User: The target is PTS sugar transporter subunit IIB from Priestia megaterium: MIRIGLFNGGSMSDLMLLEKMGKYARENGVEAEIRGYAISEIENEVENIDVALLAPQLKFEMSSAQPLCIAKGVSMEVISAIDYRKMDGKKVLDDAIKLANTPTD

The starting binder is a nanobody: QVKLQQSGGGLVQPGGSLRLSCAASESISGIYEMGWYRQAPGNQRELVATINNGGITNYADSVKGRFTISRDNAKNTVYLQMNNLEPGDTAVYYCNLFWYRGPTEITTYWGQGTQVTVSS

The two are predicted to dock like this:
Amino acid sequence: MIRIGLFNGGSMSDLMLLEKMGKYARENGVEAEIRGYAISEIENEVENIDVALLAPQLKFEMSSAQPLCIAKGVSMEVISAIDYRKMDGKKVLDDAIKLANTPTD
Amino acid sequence: QVKLQQSGGGLVQPGGSLRLSCAASESISGIYEMGWYRQAPGNQRELVATINNGGITNYADSVKGRFTISRDNAKNTVYLQMNNLEPGDTAVYYCNLFWYRGPTEITTYWGQGTQVTVSS
């Protein structure tokens, strides 16, 4: 089970991306929990995830958010603006799995 | 965390029948879809049949008319009745749960897999 947190303000785009990631996980035999959070929840929720993804509009939060994730052994990455705009659930999920299997920065 | 426990499967002759079962460790409520996927050696996992929370079913073209998916909510169990089995149905069959636990939460679960072998 991979637990993926997508951090944003709960936009329609986030909901669509979460669903596309979930459908791709199903198609590829991946057992996954994919959950959206507000960025303000990160300190309390970092223990409940294996990898953190920031929506591109929150890229300036990376400097304050990433240390909280590293302290708990959770990798964090900003989703590319192109992948986010295209709702590329496959690419975003594949990158998240790769990040979860990589030592933290 | 939901566990999906599969049972059934085995060896049958062409034209035979099998019934697969998949029991969830807890009641599943809300918006969800459960189904059966299969994977033969060297192939990608493919959809066989699904049933959603409203009882709406969907089947792959290769199995329609031969396979029936059903659900027993009292036992948290889905069944796949497989009739007129063919050698091409030989695969590992996986139960899947796709669960919308809220507007911002999607969880996928898999059963352990059940081997079905159809041989002459």

Where do they meet?

Reply: The binder's CDR3 runs along the target strand from Glu31 to Gly36 and, with CDR1 and framework residues, covers the target helix carrying Glu19, Gly22 and Arg26. Numbering is sequential along each chain, with no antibody scheme. All structures and outcomes here are computed, without any lab measurement.

User: Briefly, what does p.Thr108Met do to binding in the first round?

Reply: It sharply impairs predicted binding. In CDR3, Thr108 hydrogen-bonds to the backbone of target Val30 and Ala32. Methionine yields no reliable pose, perhaps because it is too long.

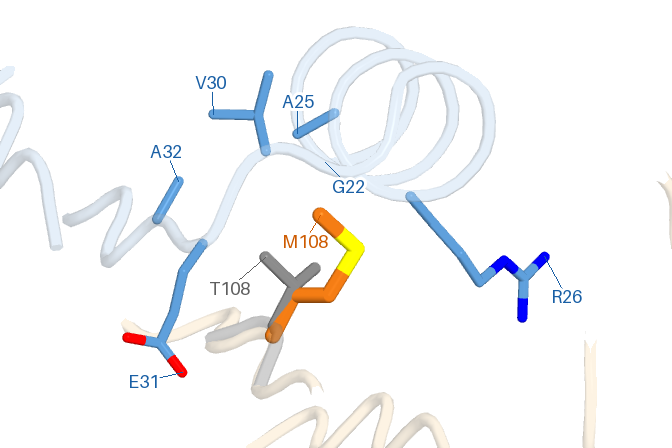
p.Thr108Met overlaid on the earlier pose, with the old side chain gray, the new orange, and target residues including Val30 and Ala32 blue. Here and below, any dashes link polar atoms that lie close in one sampled model; the text follows the consensus of the predictions, so the two can differ.

User: Does p.Ile106Leu affect binding?

Reply: It seems to: predicted binding weakens greatly. CDR3's Ile106 rests against target Leu18 and Glu19 and pairs backbones with target Ile34. Leucine leaves the docking uncertain, suggesting that shape matters beyond hydrophobicity.

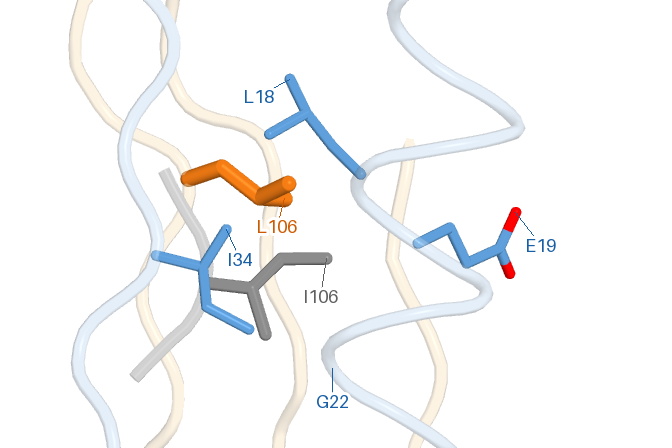
p.Ile106Leu beside target Leu18, Glu19 and Ile34.

User: Is p.Phe98Val expected to bind less well than the running best?

Reply: Yes, far weaker binding is predicted. Phe98 in CDR3 covers target Gly22, Lys23 and Arg26. Valine probably cannot span that patch, and no dependable complex emerges.

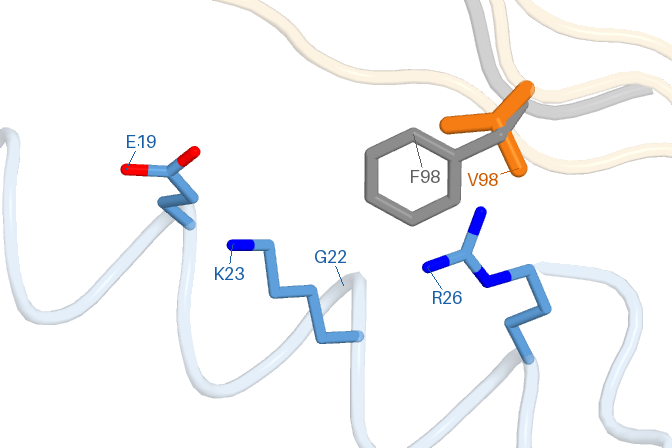
p.Phe98Val overlaid on the earlier pose, with target Gly22, Lys23 and Arg26.

User: Does p.Tyr109Phe gain or lose predicted affinity?

Reply: It loses much of its predicted affinity and has no settled pose. CDR3's Tyr109 only leans on target Met1, which doesn't explain why removing a hydroxyl costs so much.

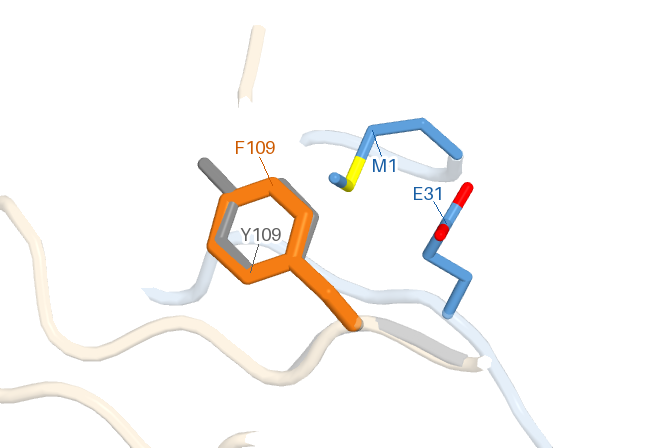
p.Tyr109Phe overlaid on the earlier pose, with target Met1 and Glu31.

User: Estimate whether p.Phe98Leu improves, impairs or maintains binding.

Reply: It is predicted to impair it severely, with no reliable docking. Leucine is larger than valine, yet also lacks the flat ring that may suit the helix surface at target Gly22.

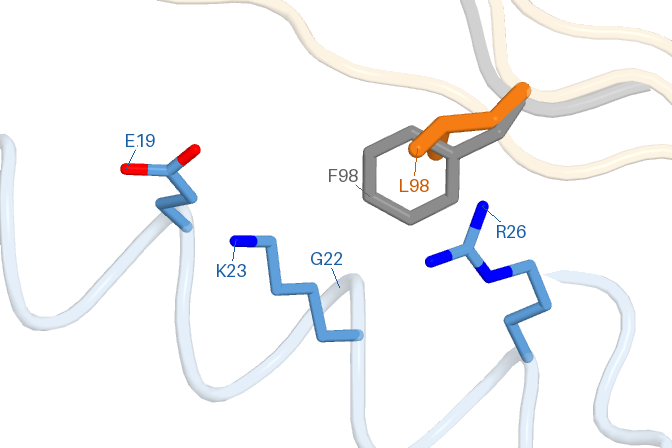
p.Phe98Leu overlaid on the earlier pose, with target Gly22, Lys23 and Arg26.

User: Briefly, p.Asn96Asp and binding?

Reply: Predicted binding improves, making this the running best. CDR3's Asn96 touches target Arg26; aspartate keeps that contact and adds a salt bridge, the probable source of the gain. Binder Glu33 also settles against that arginine, while binder Trp110 loses its hydrogen bond to target Val30.

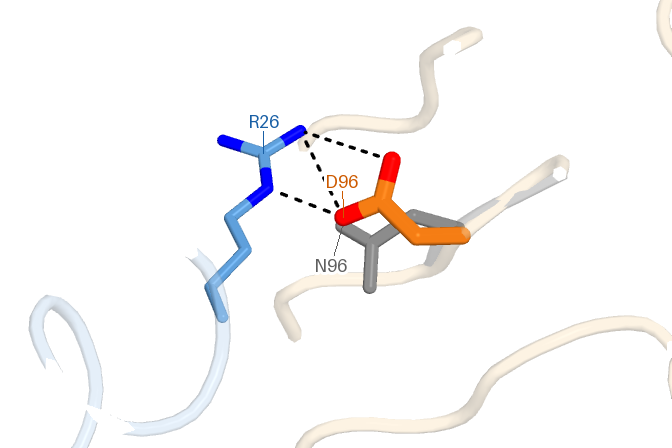
p.Asn96Asp beside target Arg26.

User: Tell me whether p.Ile106Gly affects binding.

Reply: It seems to: modelled binding weakens drastically, and the pose becomes uncertain. Glycine removes the side chain lying against target Leu18 and Glu19 and may loosen the strand pairing.

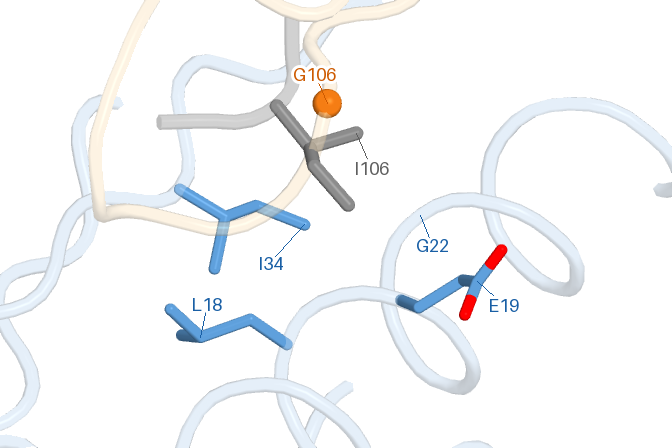
p.Ile106Gly overlaid on the earlier pose, with target Leu18, Glu19 and Ile34.

User: Is weaker binding predicted for p.Asp96Glu?

Reply: Yes, weaker binding is predicted. The salt bridge to target Arg26 survives, but binder Glu33 stops packing against that arginine. The longer side chain may disturb their arrangement.

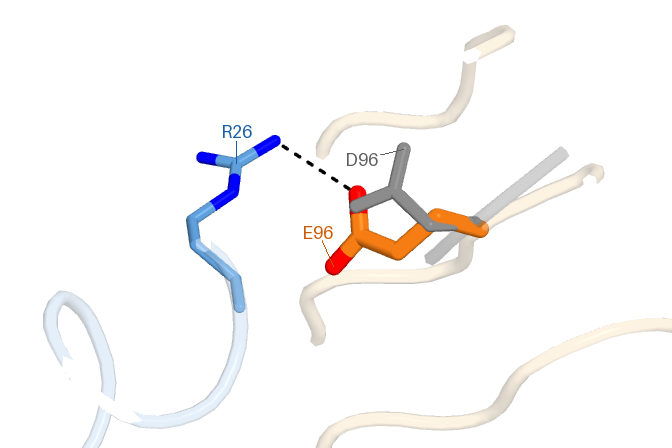
p.Asp96Glu beside target Arg26.

User: Does p.Tyr100Pro gain or lose modelled affinity?

Reply: It loses modelled affinity. CDR3's Tyr100 touches and hydrogen-bonds to target Glu19, whereas proline makes no lasting contact. Binder Thr104 also loses a hydrogen bond to target Gly36, and new contact between binder Thr108 and target Arg26 apparently cannot compensate.

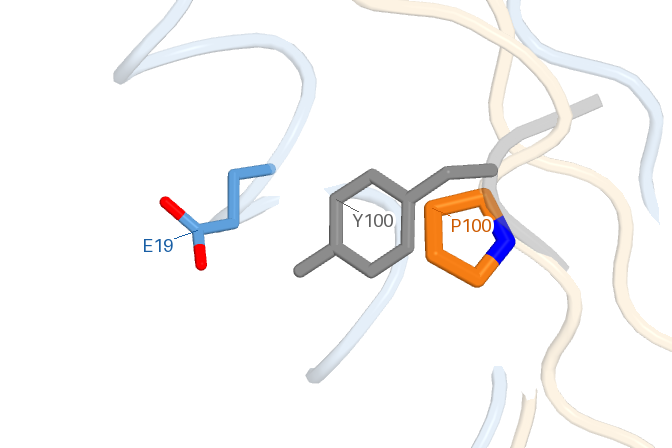
p.Tyr100Pro beside target Glu19.

User: Estimate the effect of p.Thr108Tyr.

Reply: It is expected to impair binding badly, leaving no trustworthy pose. Like methionine, tyrosine probably overfills the space by target Val30 and Ala32.

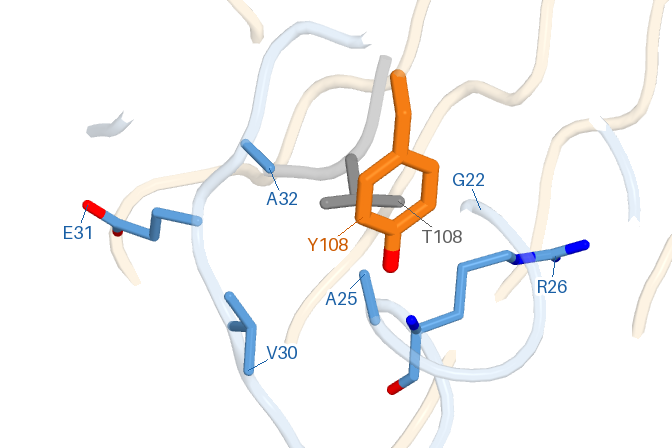
p.Thr108Tyr beside target Gly22, Arg26, Val30 and Ala32.

User: Briefly, p.Thr107Val and binding?

Reply: Predicted binding improves greatly, and the mutation joins Asp96 in the running best. CDR3's Thr107 touches target Met1 and Glu33; valine keeps only the latter. Target Glu33 gains a salt bridge from binder Arg101 and a hydrogen bond from binder Tyr109, while binder Thr108 reaches target Gly22. Valine favors extended backbones, so it may seat the whole strand better.

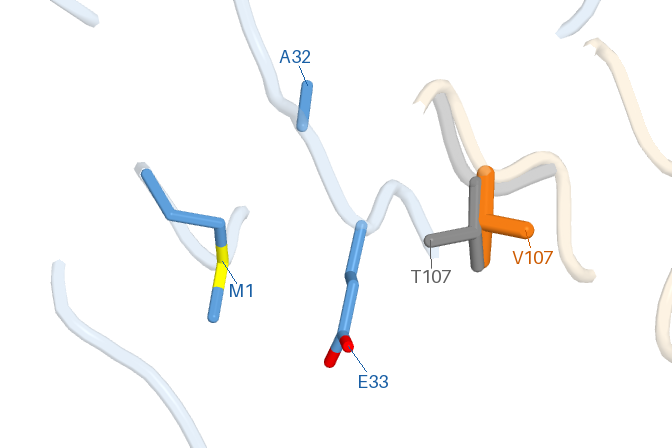
p.Thr107Val beside target Met1, Ala32 and Glu33.

User: Does p.Gly35Pro affect binding?

Reply: It seems to: predicted binding falls steeply, with no convincing pose. Gly35 in CDR1 only grazes target Arg26. Proline might distort the binder's backbone or crowd that arginine.

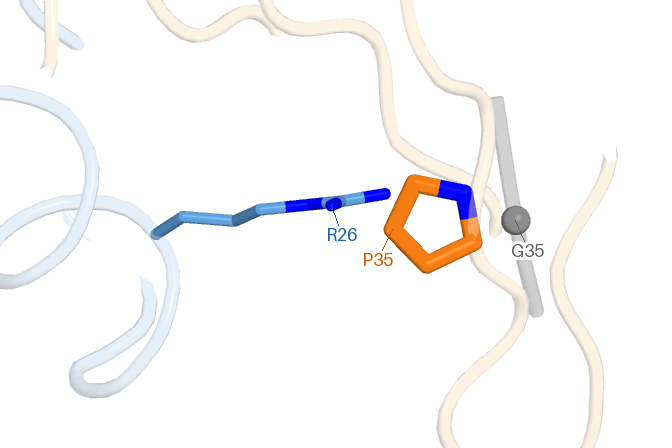
p.Gly35Pro overlaid on the earlier pose, with target Arg26.

User: Would p.Tyr109Val be expected to bind less well than the running best?

Reply: Yes, weaker binding is expected. Binder Tyr109 now lies against target Glu33 and hydrogen-bonds to it. Valine, short and nonpolar, does neither and merely brushes target Met1 and Glu31.

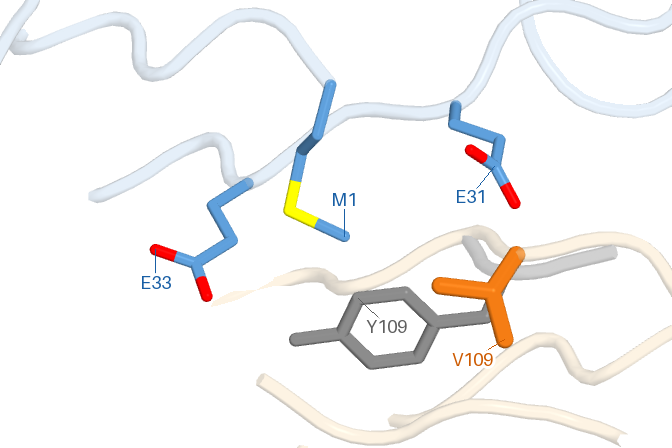
p.Tyr109Val beside target Met1, Glu31 and Glu33.

User: Does p.Thr104Phe gain or lose predicted affinity?

Reply: Neither; predicted affinity is about the same, so CDR3 keeps Thr104. Phenylalanine preserves backbone pairing with target Gly36 but gives up the side-chain hydrogen bond to it, and touches target Gly10 and Leu15 instead of Met12. These changes may cancel out.

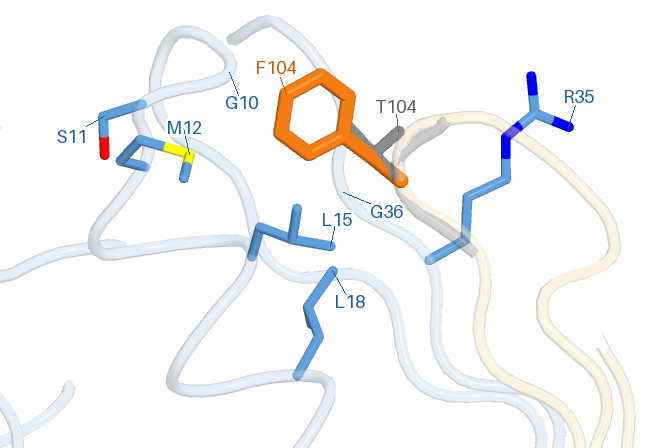
p.Thr104Phe beside target Gly10, Met12, Leu15 and Gly36.

User: Estimate what p.Tyr109Arg does to binding.

Reply: It is predicted to maintain it, and Tyr109 stays. Arginine replaces the hydrogen bond to target Glu33 with a salt bridge, touches target Glu31 and bonds to the backbone of target Ala32, while binder Gln1 leaves target Met1. Either long, polar-tipped side chain seems to suit this acidic patch.

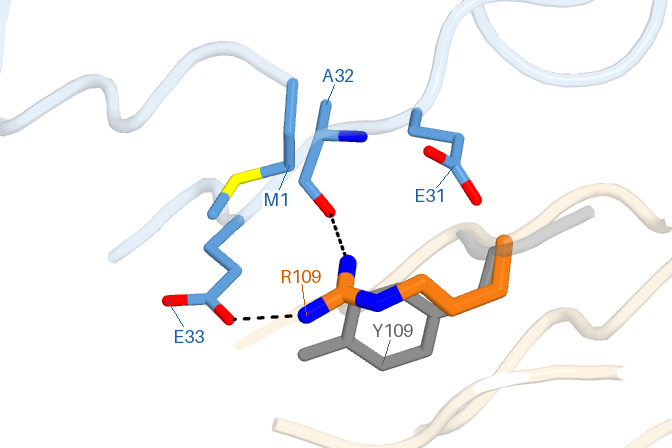
p.Tyr109Arg beside target Glu31, Ala32 and Glu33.

User: Briefly, p.Val107Ile and binding?

Reply: It strongly impairs predicted binding. Isoleucine still touches target Glu33, but binder Tyr109 loses its hold on that residue, and binder Gln1 leaves target Met1. The extra carbon may displace the tyrosine.

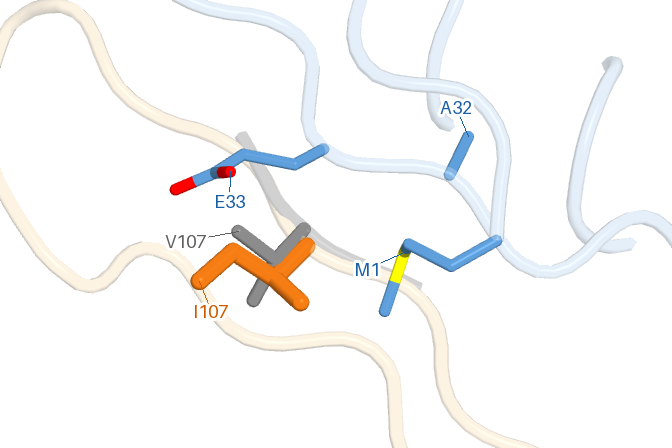
p.Val107Ile beside target Met1, Ala32 and Glu33.

User: Tell me whether p.Thr108Val affects binding.

Reply: It seems to: predicted binding improves, and the mutation is carried forward. Valine gives up threonine's side-chain hydrogen bonds, keeps backbone pairing with target Ala32, and touches target Arg26 as well as Gly22. Binder Tyr37 and Tyr109 gain contact with target Arg26 and Glu31 respectively, and binder Trp110 regains its bond to target Val30, though binder Gln1 leaves target Met1. Compact shape appears to matter more here than the hydroxyl.

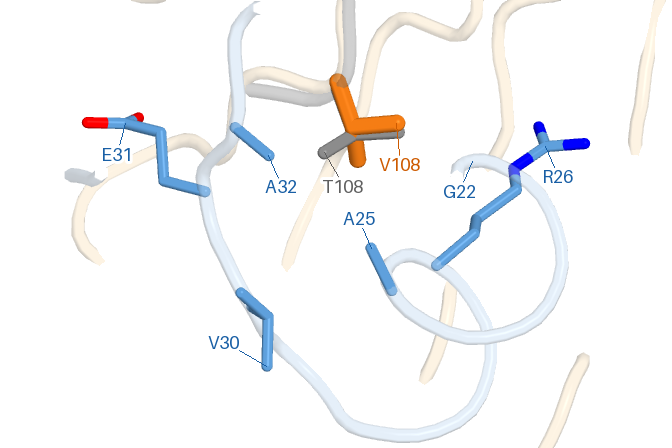
p.Thr108Val beside target Gly22, Arg26, Val30 and Ala32.

User: Is weaker binding expected from p.Ile106Phe?

Reply: Yes, weaker binding is predicted. Both residues touch target Leu15, Leu18 and Glu19 and pair with target Ile34, so the contacts don't explain the drop.

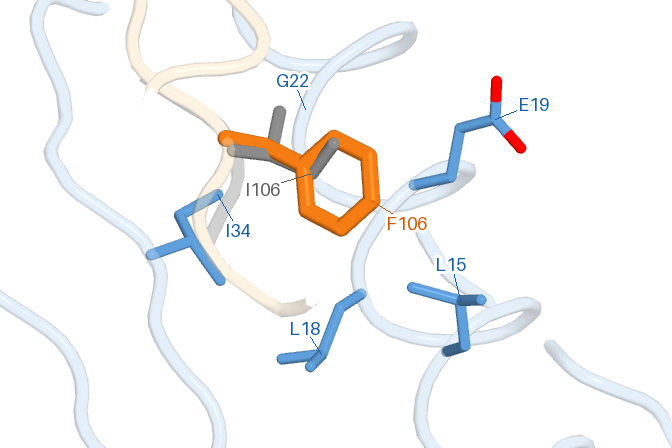
p.Ile106Phe beside target Leu15, Leu18, Glu19 and Ile34.

User: Which design is best overall?

Reply: It is p.Asn96Asp + p.Thr107Val + p.Thr108Val, with a confidently modelled interface and far better predicted binding than the start: QVKLQQSGGGLVQPGGSLRLSCAASESISGIYEMGWYRQAPGNQRELVATINNGGITNYADSVKGRFTISRDNAKNTVYLQMNNLEPGDTAVYYCDLFWYRGPTEIVVYWGQGTQVTVSS

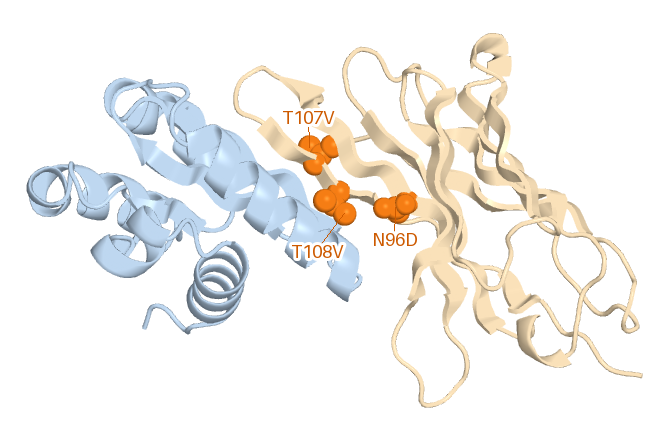
The final complex, with the target pale blue, the binder pale orange and the mutated side chains as orange spheres.

User: What does this target want from a binder?

Reply: The predictions favor a CDR3 strand whose positions 104, 106 and 108 pair with the backbone of target Gly36, Ile34 and Ala32. Beta-branched side chains of the right size do best along it: isoleucine at 106 and valine at 107 and 108, while 104 accepts threonine or phenylalanine.

On the helix, they favor surrounding target Arg26 with the binder's acidic Glu33 and Asp96 and aromatic Tyr37, Phe98 and Trp110, with binder Tyr100 holding target Glu19. Target Glu33 suits long polar partners, namely binder Arg101 and tyrosine or arginine at 109.

In the binder, they disfavor extra bulk at 107 or 108, leucine, glycine or phenylalanine at 106, valine or leucine at 98, a longer acid at 96, nonpolar replacements at 109, and proline at 35 or 100.